The target is a nuclear transport factor 2 family protein from Actinomadura.

Target sequence: MAPHDPTADARLDALADRAELVTLLDRYARALDDRAFDAHSLAALFTPDATVGVPSQEHEGLTDLSQYLTDSLAAFGTTQHIYANHLIELRGDEASLRVNSNATYVLLDTERVYVAGAVVTGTAVRTPYGWRLKTLTLTPTWDTIAMSPAAEPSGSGGSVDASDLADDE

Starting minibinder: SKEALREALKELIALLEEILAKGDPDQDDVDRLIMLKHNHGFMKAVDYAKMTKEEFIEHVRELLAEYREKLAAVEAS

Every structure and outcome here is a computer prediction, and none has been measured.

## Positions 27 and 45

What happens when the binder takes the mutations Q27S and A45D? Q27, in its second helix, rests against the target's T110 and R112, while A45, in a loop, grazes the target's D71 and A74.

The pair is predicted to be neutral, and the starting design remains the parent sequence. S27 hydrogen-bonds to R112 and D45 stays peripheral, so a small polar contact may substitute for glutamine's packing.

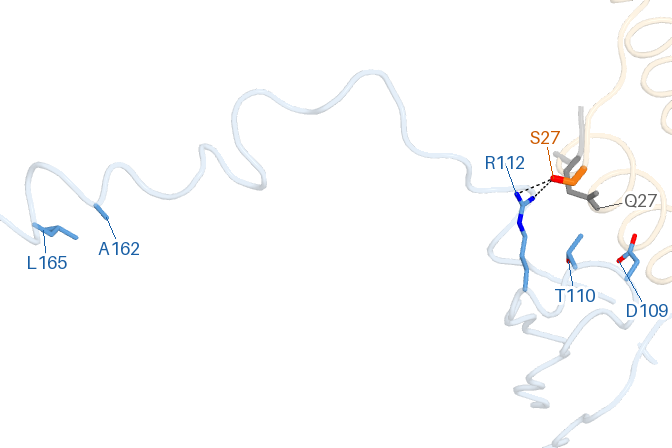
Q27S near the target's T110 and R112, with the old side chain gray, the new one orange and target residues blue. The close-ups each come from a single predicted structure, whose polar contacts are dashed; the text counts only contacts that most of the models share.

## Positions 42 and 52

Do the charges brought by F42E and T52K matter? Both are binder loop positions: F42 brushes the target's Q57, and T52 has no lasting partner.

The modelled interaction holds level, and neither mutation is kept. E42 also just brushes Q57 and K52 finds no partner, which probably leaves the charges in water.

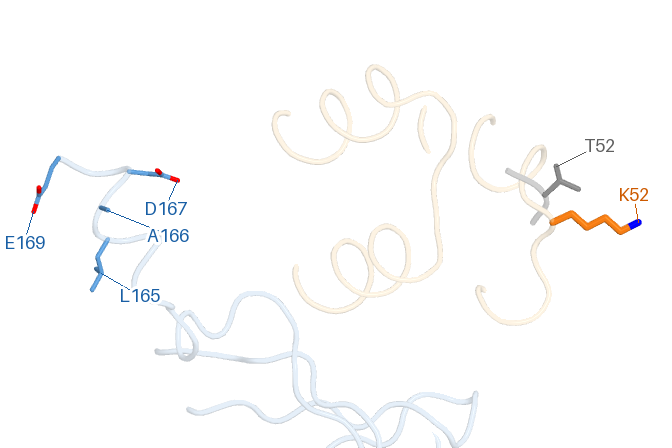
T52K with the target's L165, A166, D167 and E169.

## Positions 31 and 38

How does the second helix respond to D31P and H38F? D31 lies against the target's L107 and Y114 and forms a salt bridge with its R112. H38 meets the target's F76 and Y105.

The modelled interface is about as good as before, so the parent sequence stands. P31 touches the same residues without the salt bridge, and F38 extends its reach to the target's S72 and L73. Added nonpolar contact might offset the lost charge pair.

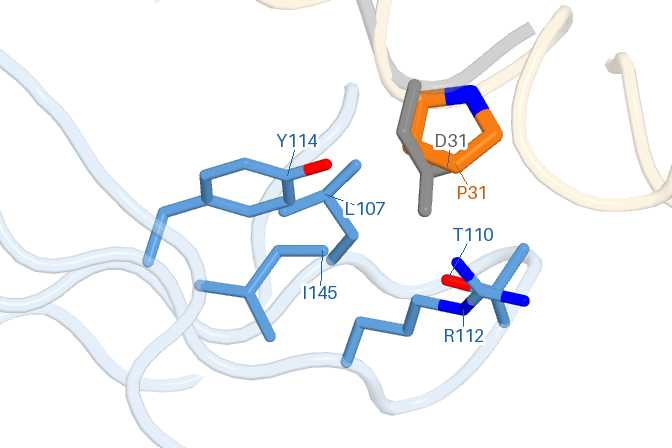
D31P with the target's L107, R112 and Y114.

## Positions 1 and 32

What should we expect from S1N with R32Y? The binder's S1 makes a backbone-to-backbone hydrogen bond with the target's P55, while R32, in the second helix, has no regular contact.

Predicted binding is essentially unchanged, and the variant is set aside. N1 keeps the bond, which needs no particular side chain, and Y32 stays out of the interface.

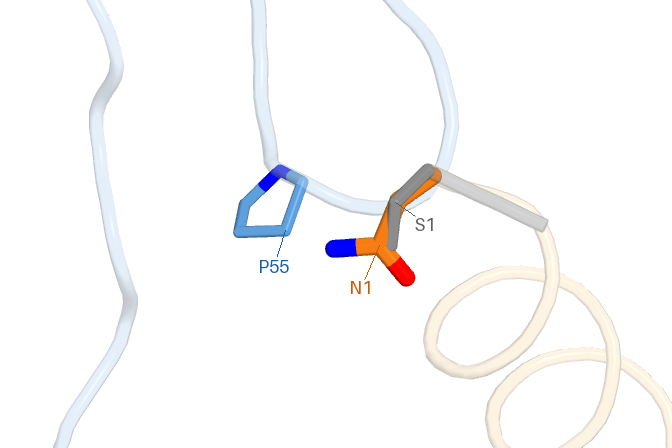
S1N beside the target's P55.

## Positions 8 and 35

What comes of the larger side chains in A8V and M35Y? A8, in the first helix, skims the target's S56. M35, in the second, sits against the target's F76, Y105 and Y114.

The modelled interaction gets weaker, and both are dropped. V8 presses on S56, Y35 exchanges Y105 for the target's I145, and the binder settles differently. Either branched valine or the rigid ring may fit poorly where alanine and flexible methionine sat.

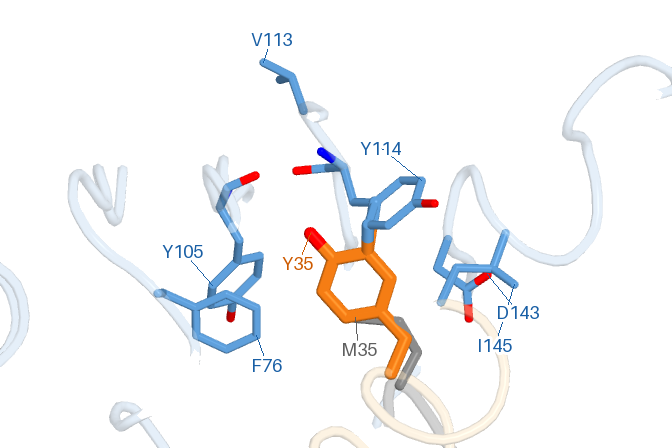
M35Y among the target's F76, Y105, Y114 and I145.

## Positions 30 and 54

Will V30G and E54K register at the interface? V30 in the second helix and E54 in the third both lack a consistent target partner.

This variant is predicted to be neutral and is not adopted. The new residues stay clear of the target too. Glycine often loosens a helix, but here contacts come and go elsewhere with no net effect.

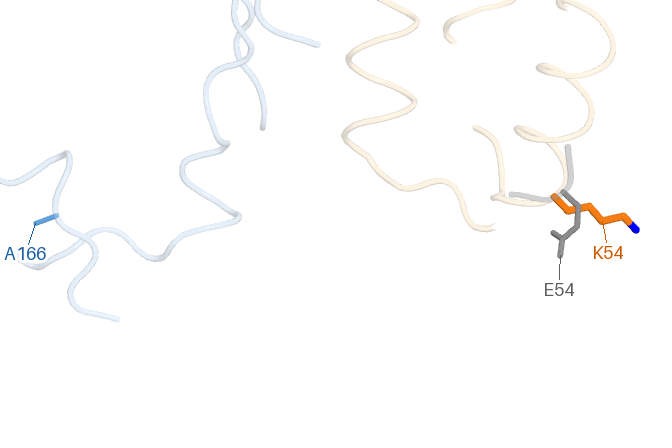
E54K with the target's A166.

## Positions 4 and 55

Where do A4R and E55D lead? The binder's A4, in the first helix, nestles against the target's P55 and S56. Its E55, in the third, makes no persistent contact.

Together they are expected to hurt, and the parent sequence is retained. R4 touches the same loop and D55 remains free, but the binder moves, and its M35 loses the target's F76. Arginine may be too large for this close approach.

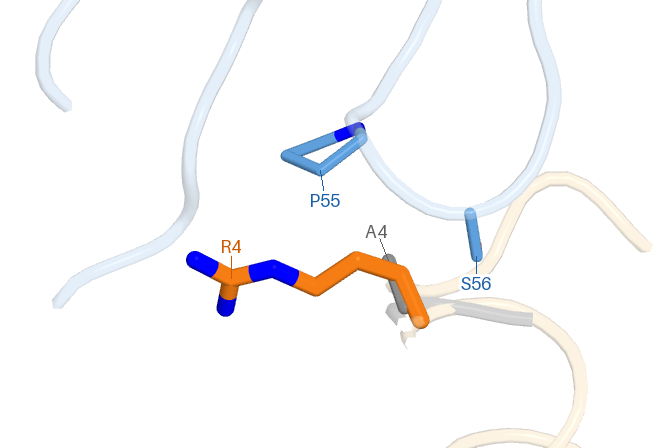
A4R against the target's P55 and S56.

## Positions 39 and 45

What do N39Q and A45G do? N39, late in the second helix, contacts the target's P140 and hydrogen-bonds to its D143. A45 lightly touches the target's D71 and A74.

The modelled interface neither improves nor deteriorates, so neither is carried forward. The longer Q39 keeps P140 but loses the hydrogen bond, suggesting that bond is dispensable. G45 remains marginal.

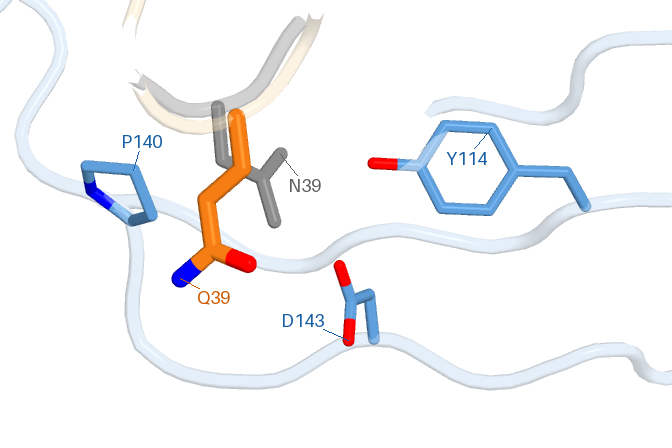
N39Q near the target's P140 and D143.

## Positions 47 and 49

How do D47N and A49S affect the loop after the second helix? D47 has no stable target contact, and A49 leans on the target's D109.

The modelled interaction gets stronger, and this variant becomes the parent sequence. N47 lies against the target's L108 and hydrogen-bonds to D109, while S49 bonds to the L108 backbone. The binder's K50 also gains a salt bridge to D109. Replacing aspartate with a neutral amide plausibly removes repulsion from that acidic residue, though this variant cannot divide the credit.

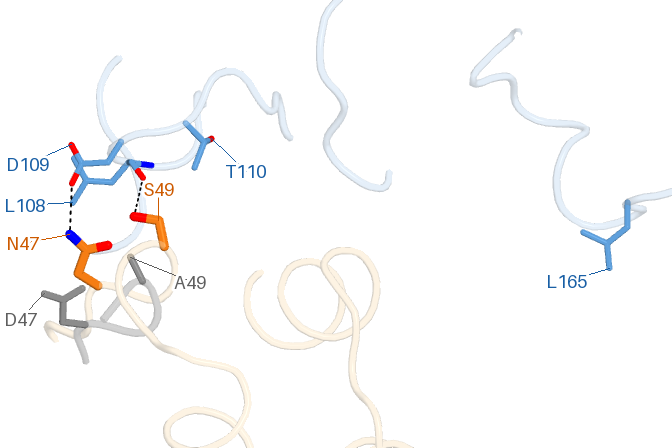
D47N and A49S beside the target's L108 and D109.

## Positions 34 and 45

What if I34F and A45F add aromatic rings? I34, in the second helix, contacts the target's F76 and L107, and A45 sits at the fringe of its D71 and A74.

The pair is predicted to destabilize the complex and is discarded. F34 adds the target's A75, and F45 lies on A74 and A75. Meanwhile the binder's H38 loses the target's Y105, and its M43 loses D71 and A75. The rings may crowd out existing contacts.

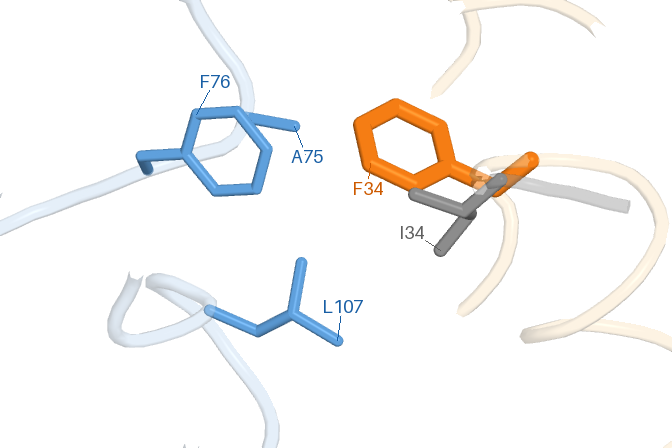
I34F with the target's A75, F76 and L107.

## Positions 31 and 45

What follows from D31H with A45G? In the current parent sequence, D31 touches and forms a salt bridge with the target's R112, while A45 only skirts its D71 and A74.

No real change in binding is predicted, and the parent sequence stays. H31 gives up the salt bridge but contacts the target's L107, R112 and Y114, hydrogen-bonding to the last. G45 is again marginal. As with proline, other contacts seem able to replace the charge pair.

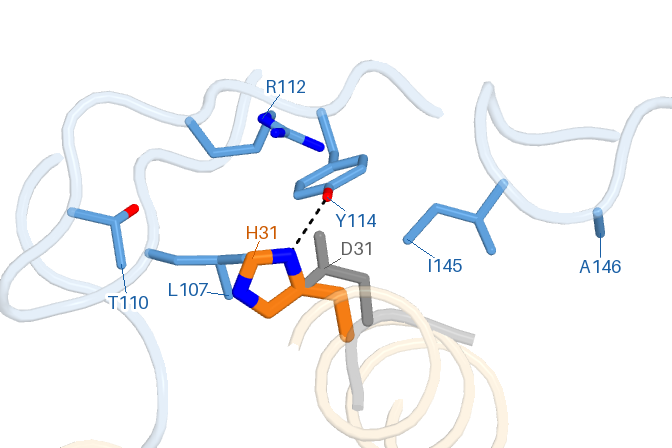
D31H among the target's L107, R112 and Y114.

## Positions 4 and 42

How does a variant with A4D and F42I fare? A4 adjoins the target's P55 and S56, and F42 now rests on its Q57.

The modelled interface deteriorates, so both mutations are left behind. D4 keeps its neighbors, I42 hardly reaches Q57, and the binder's S49 and K50 lose their bonds to the target. Both charges at position 4 have now accompanied a decline, hinting that it prefers something small and uncharged, though I42 could contribute.

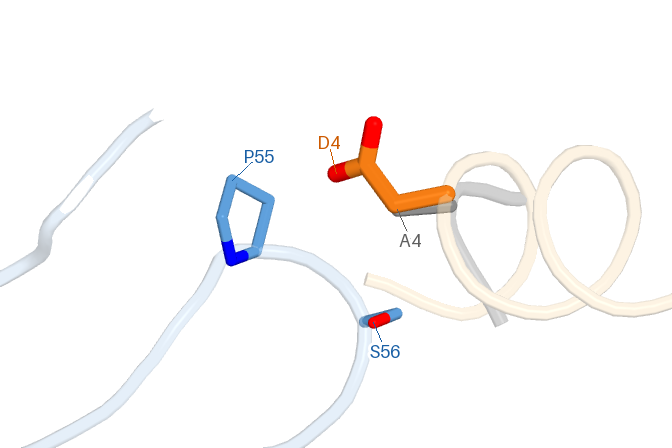
A4D against the target's P55 and S56.

## Positions 8 and 31

What is the effect of lengthening side chains with A8L and D31E? A8 makes glancing contact with the target's S56, and D31 pairs with its R112.

This combination is predicted to be strongly deleterious and is not kept. L8 pushes against S56, while E31 retains the salt bridge and adds a hydrogen bond to the target's Y114. Position 31 has tolerated quite different residues, whereas both enlargements of A8 accompany losses. Crowding at S56 is therefore the likelier cause, though neither mutation appears alone.

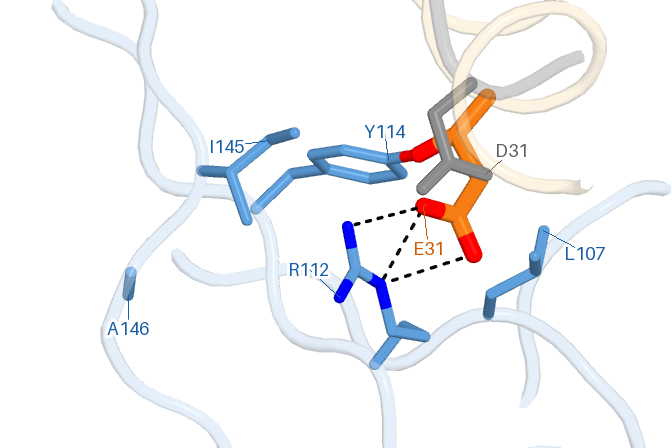
D31E with the target's R112 and Y114.

## Positions 49 and 50

What if S49R and K50S move the loop's positive charge along by one residue? S49 hydrogen-bonds to the backbone of the target's L108, and K50 forms a salt bridge with its D109.

The outcome is predicted to be neutral, leaving the parent sequence in place. Both bonds disappear, as does N47's hydrogen bond, and the binder repositions with R49 against D109. Those bonds appear nonessential, perhaps because a positive charge remains nearby.

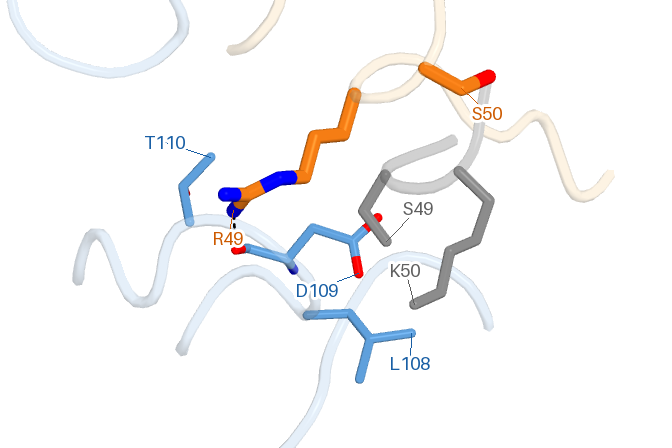
S49R and K50S near the target's L108 and D109.

## Positions 5 and 44

What do L5M and K44Y bring? L5, in the first helix, grazes the target's S56 and Q57. K44, in the loop, is in faint contact with its D71 and A74.

A weaker modelled interaction results, and the variant is passed over. M5 sits more fully on S56 and Q57, and Y44 on the target's A74 and A75. The binder shifts, however, and its M43 loses the target's S72 and A75. New packing at the edges may displace a better arrangement.

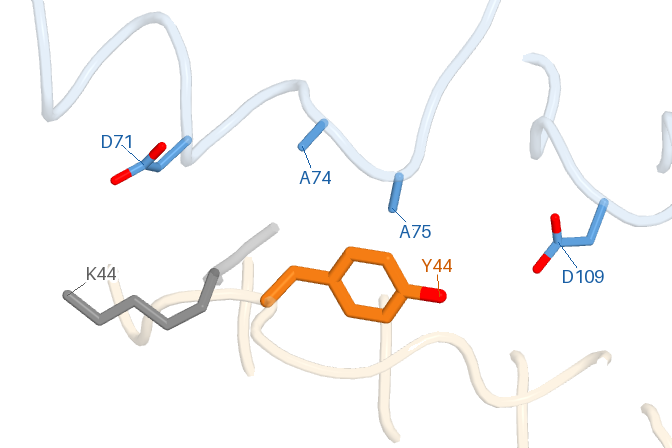
K44Y beside the target's D71, A74 and A75.

## Positions 39 and 49

How much do N39H and S49A change? N39 touches the target's P140 and hydrogen-bonds to its D143, while S49 bonds to its L108 backbone.

The modelled interaction stays much the same, and neither is taken up. H39 keeps only P140, and A49 returns to the target's D109. Since restoring alanine costs nothing evident, D47N probably supplied most of the earlier gain.

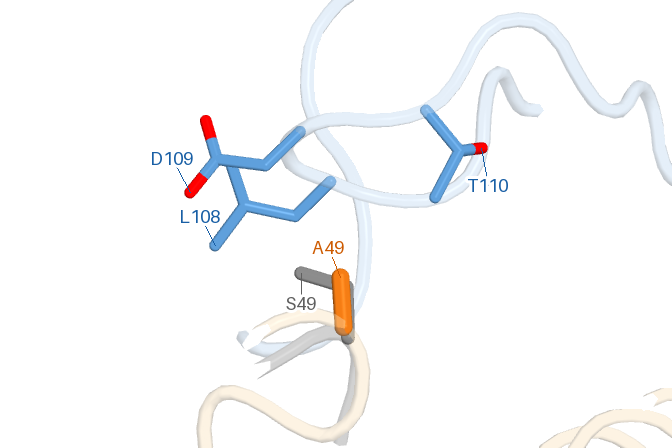
S49A near the target's L108 and D109.

## Positions 40 and 43

What results from H40Y with M43A? H40, at the end of the second helix, makes a backbone hydrogen bond with the target's S56. M43, in the loop, spreads across the target's D71, S72 and A75.

The pair is predicted to stabilize the complex, and both are carried forward. Y40 keeps the backbone bond, A43 touches only S72, and the binder's S49 and K50 lose their bonds. The contacts do not explain the gain. Less bulk may let the loop sit more comfortably, but tyrosine could equally be responsible.

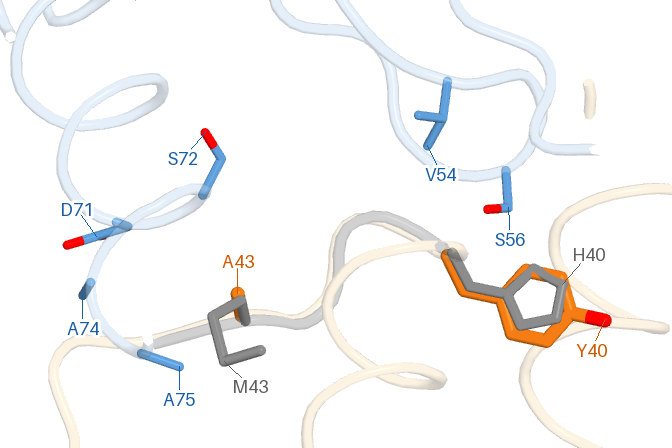
H40Y and M43A with the target's S56, D71, S72 and A75.

## The resulting design

The best design carries H40Y, M43A, D47N and A49S. Its modelled interaction is far stronger than the starting design's, and its interface is predicted with confidence.

Final sequence: SKEALREALKELIALLEEILAKGDPDQDDVDRLIMLKHNYGFAKAVNYSKMTKEEFIEHVRELLAEYREKLAAVEAS

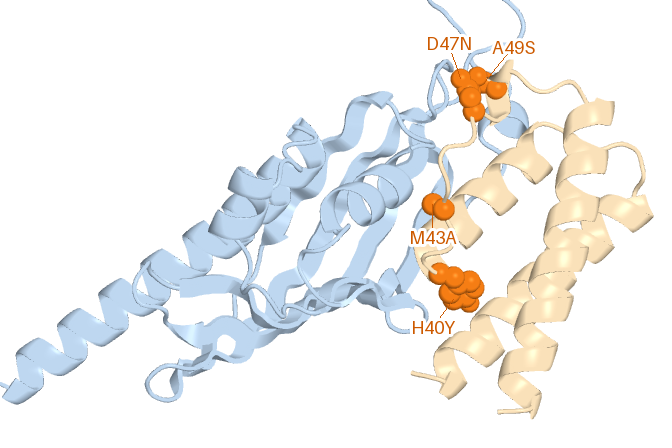
The final complex, with the target pale blue, the binder pale orange and side chains that differ from the start as orange spheres.

So what does this target want? The predictions favor a second helix that carries the interface, with aliphatic I34 and flexible M35 against the target's F76, and H38 bonding to its Y105 and S72 backbone. Binder position 31 should contact the target's R112 and Y114, but need not be charged. Position 39 accepts asparagine, glutamine or histidine beside the target's P140.

In and around the binder's loop, the predictions favor tyrosine at 40 paired with alanine at 43, and a neutral amide in place of an acid at 47, facing the target's D109. Positions 49 and 50 are more forgiving.

Near the target's P55 and S56, they favor keeping alanine at binder positions 4 and 8. Larger or charged residues there are best avoided, as are aromatic rings at 34, 35, 44 and 45, although each of these warnings rests on paired mutations. Extra contact alone is no guarantee of stronger predicted binding.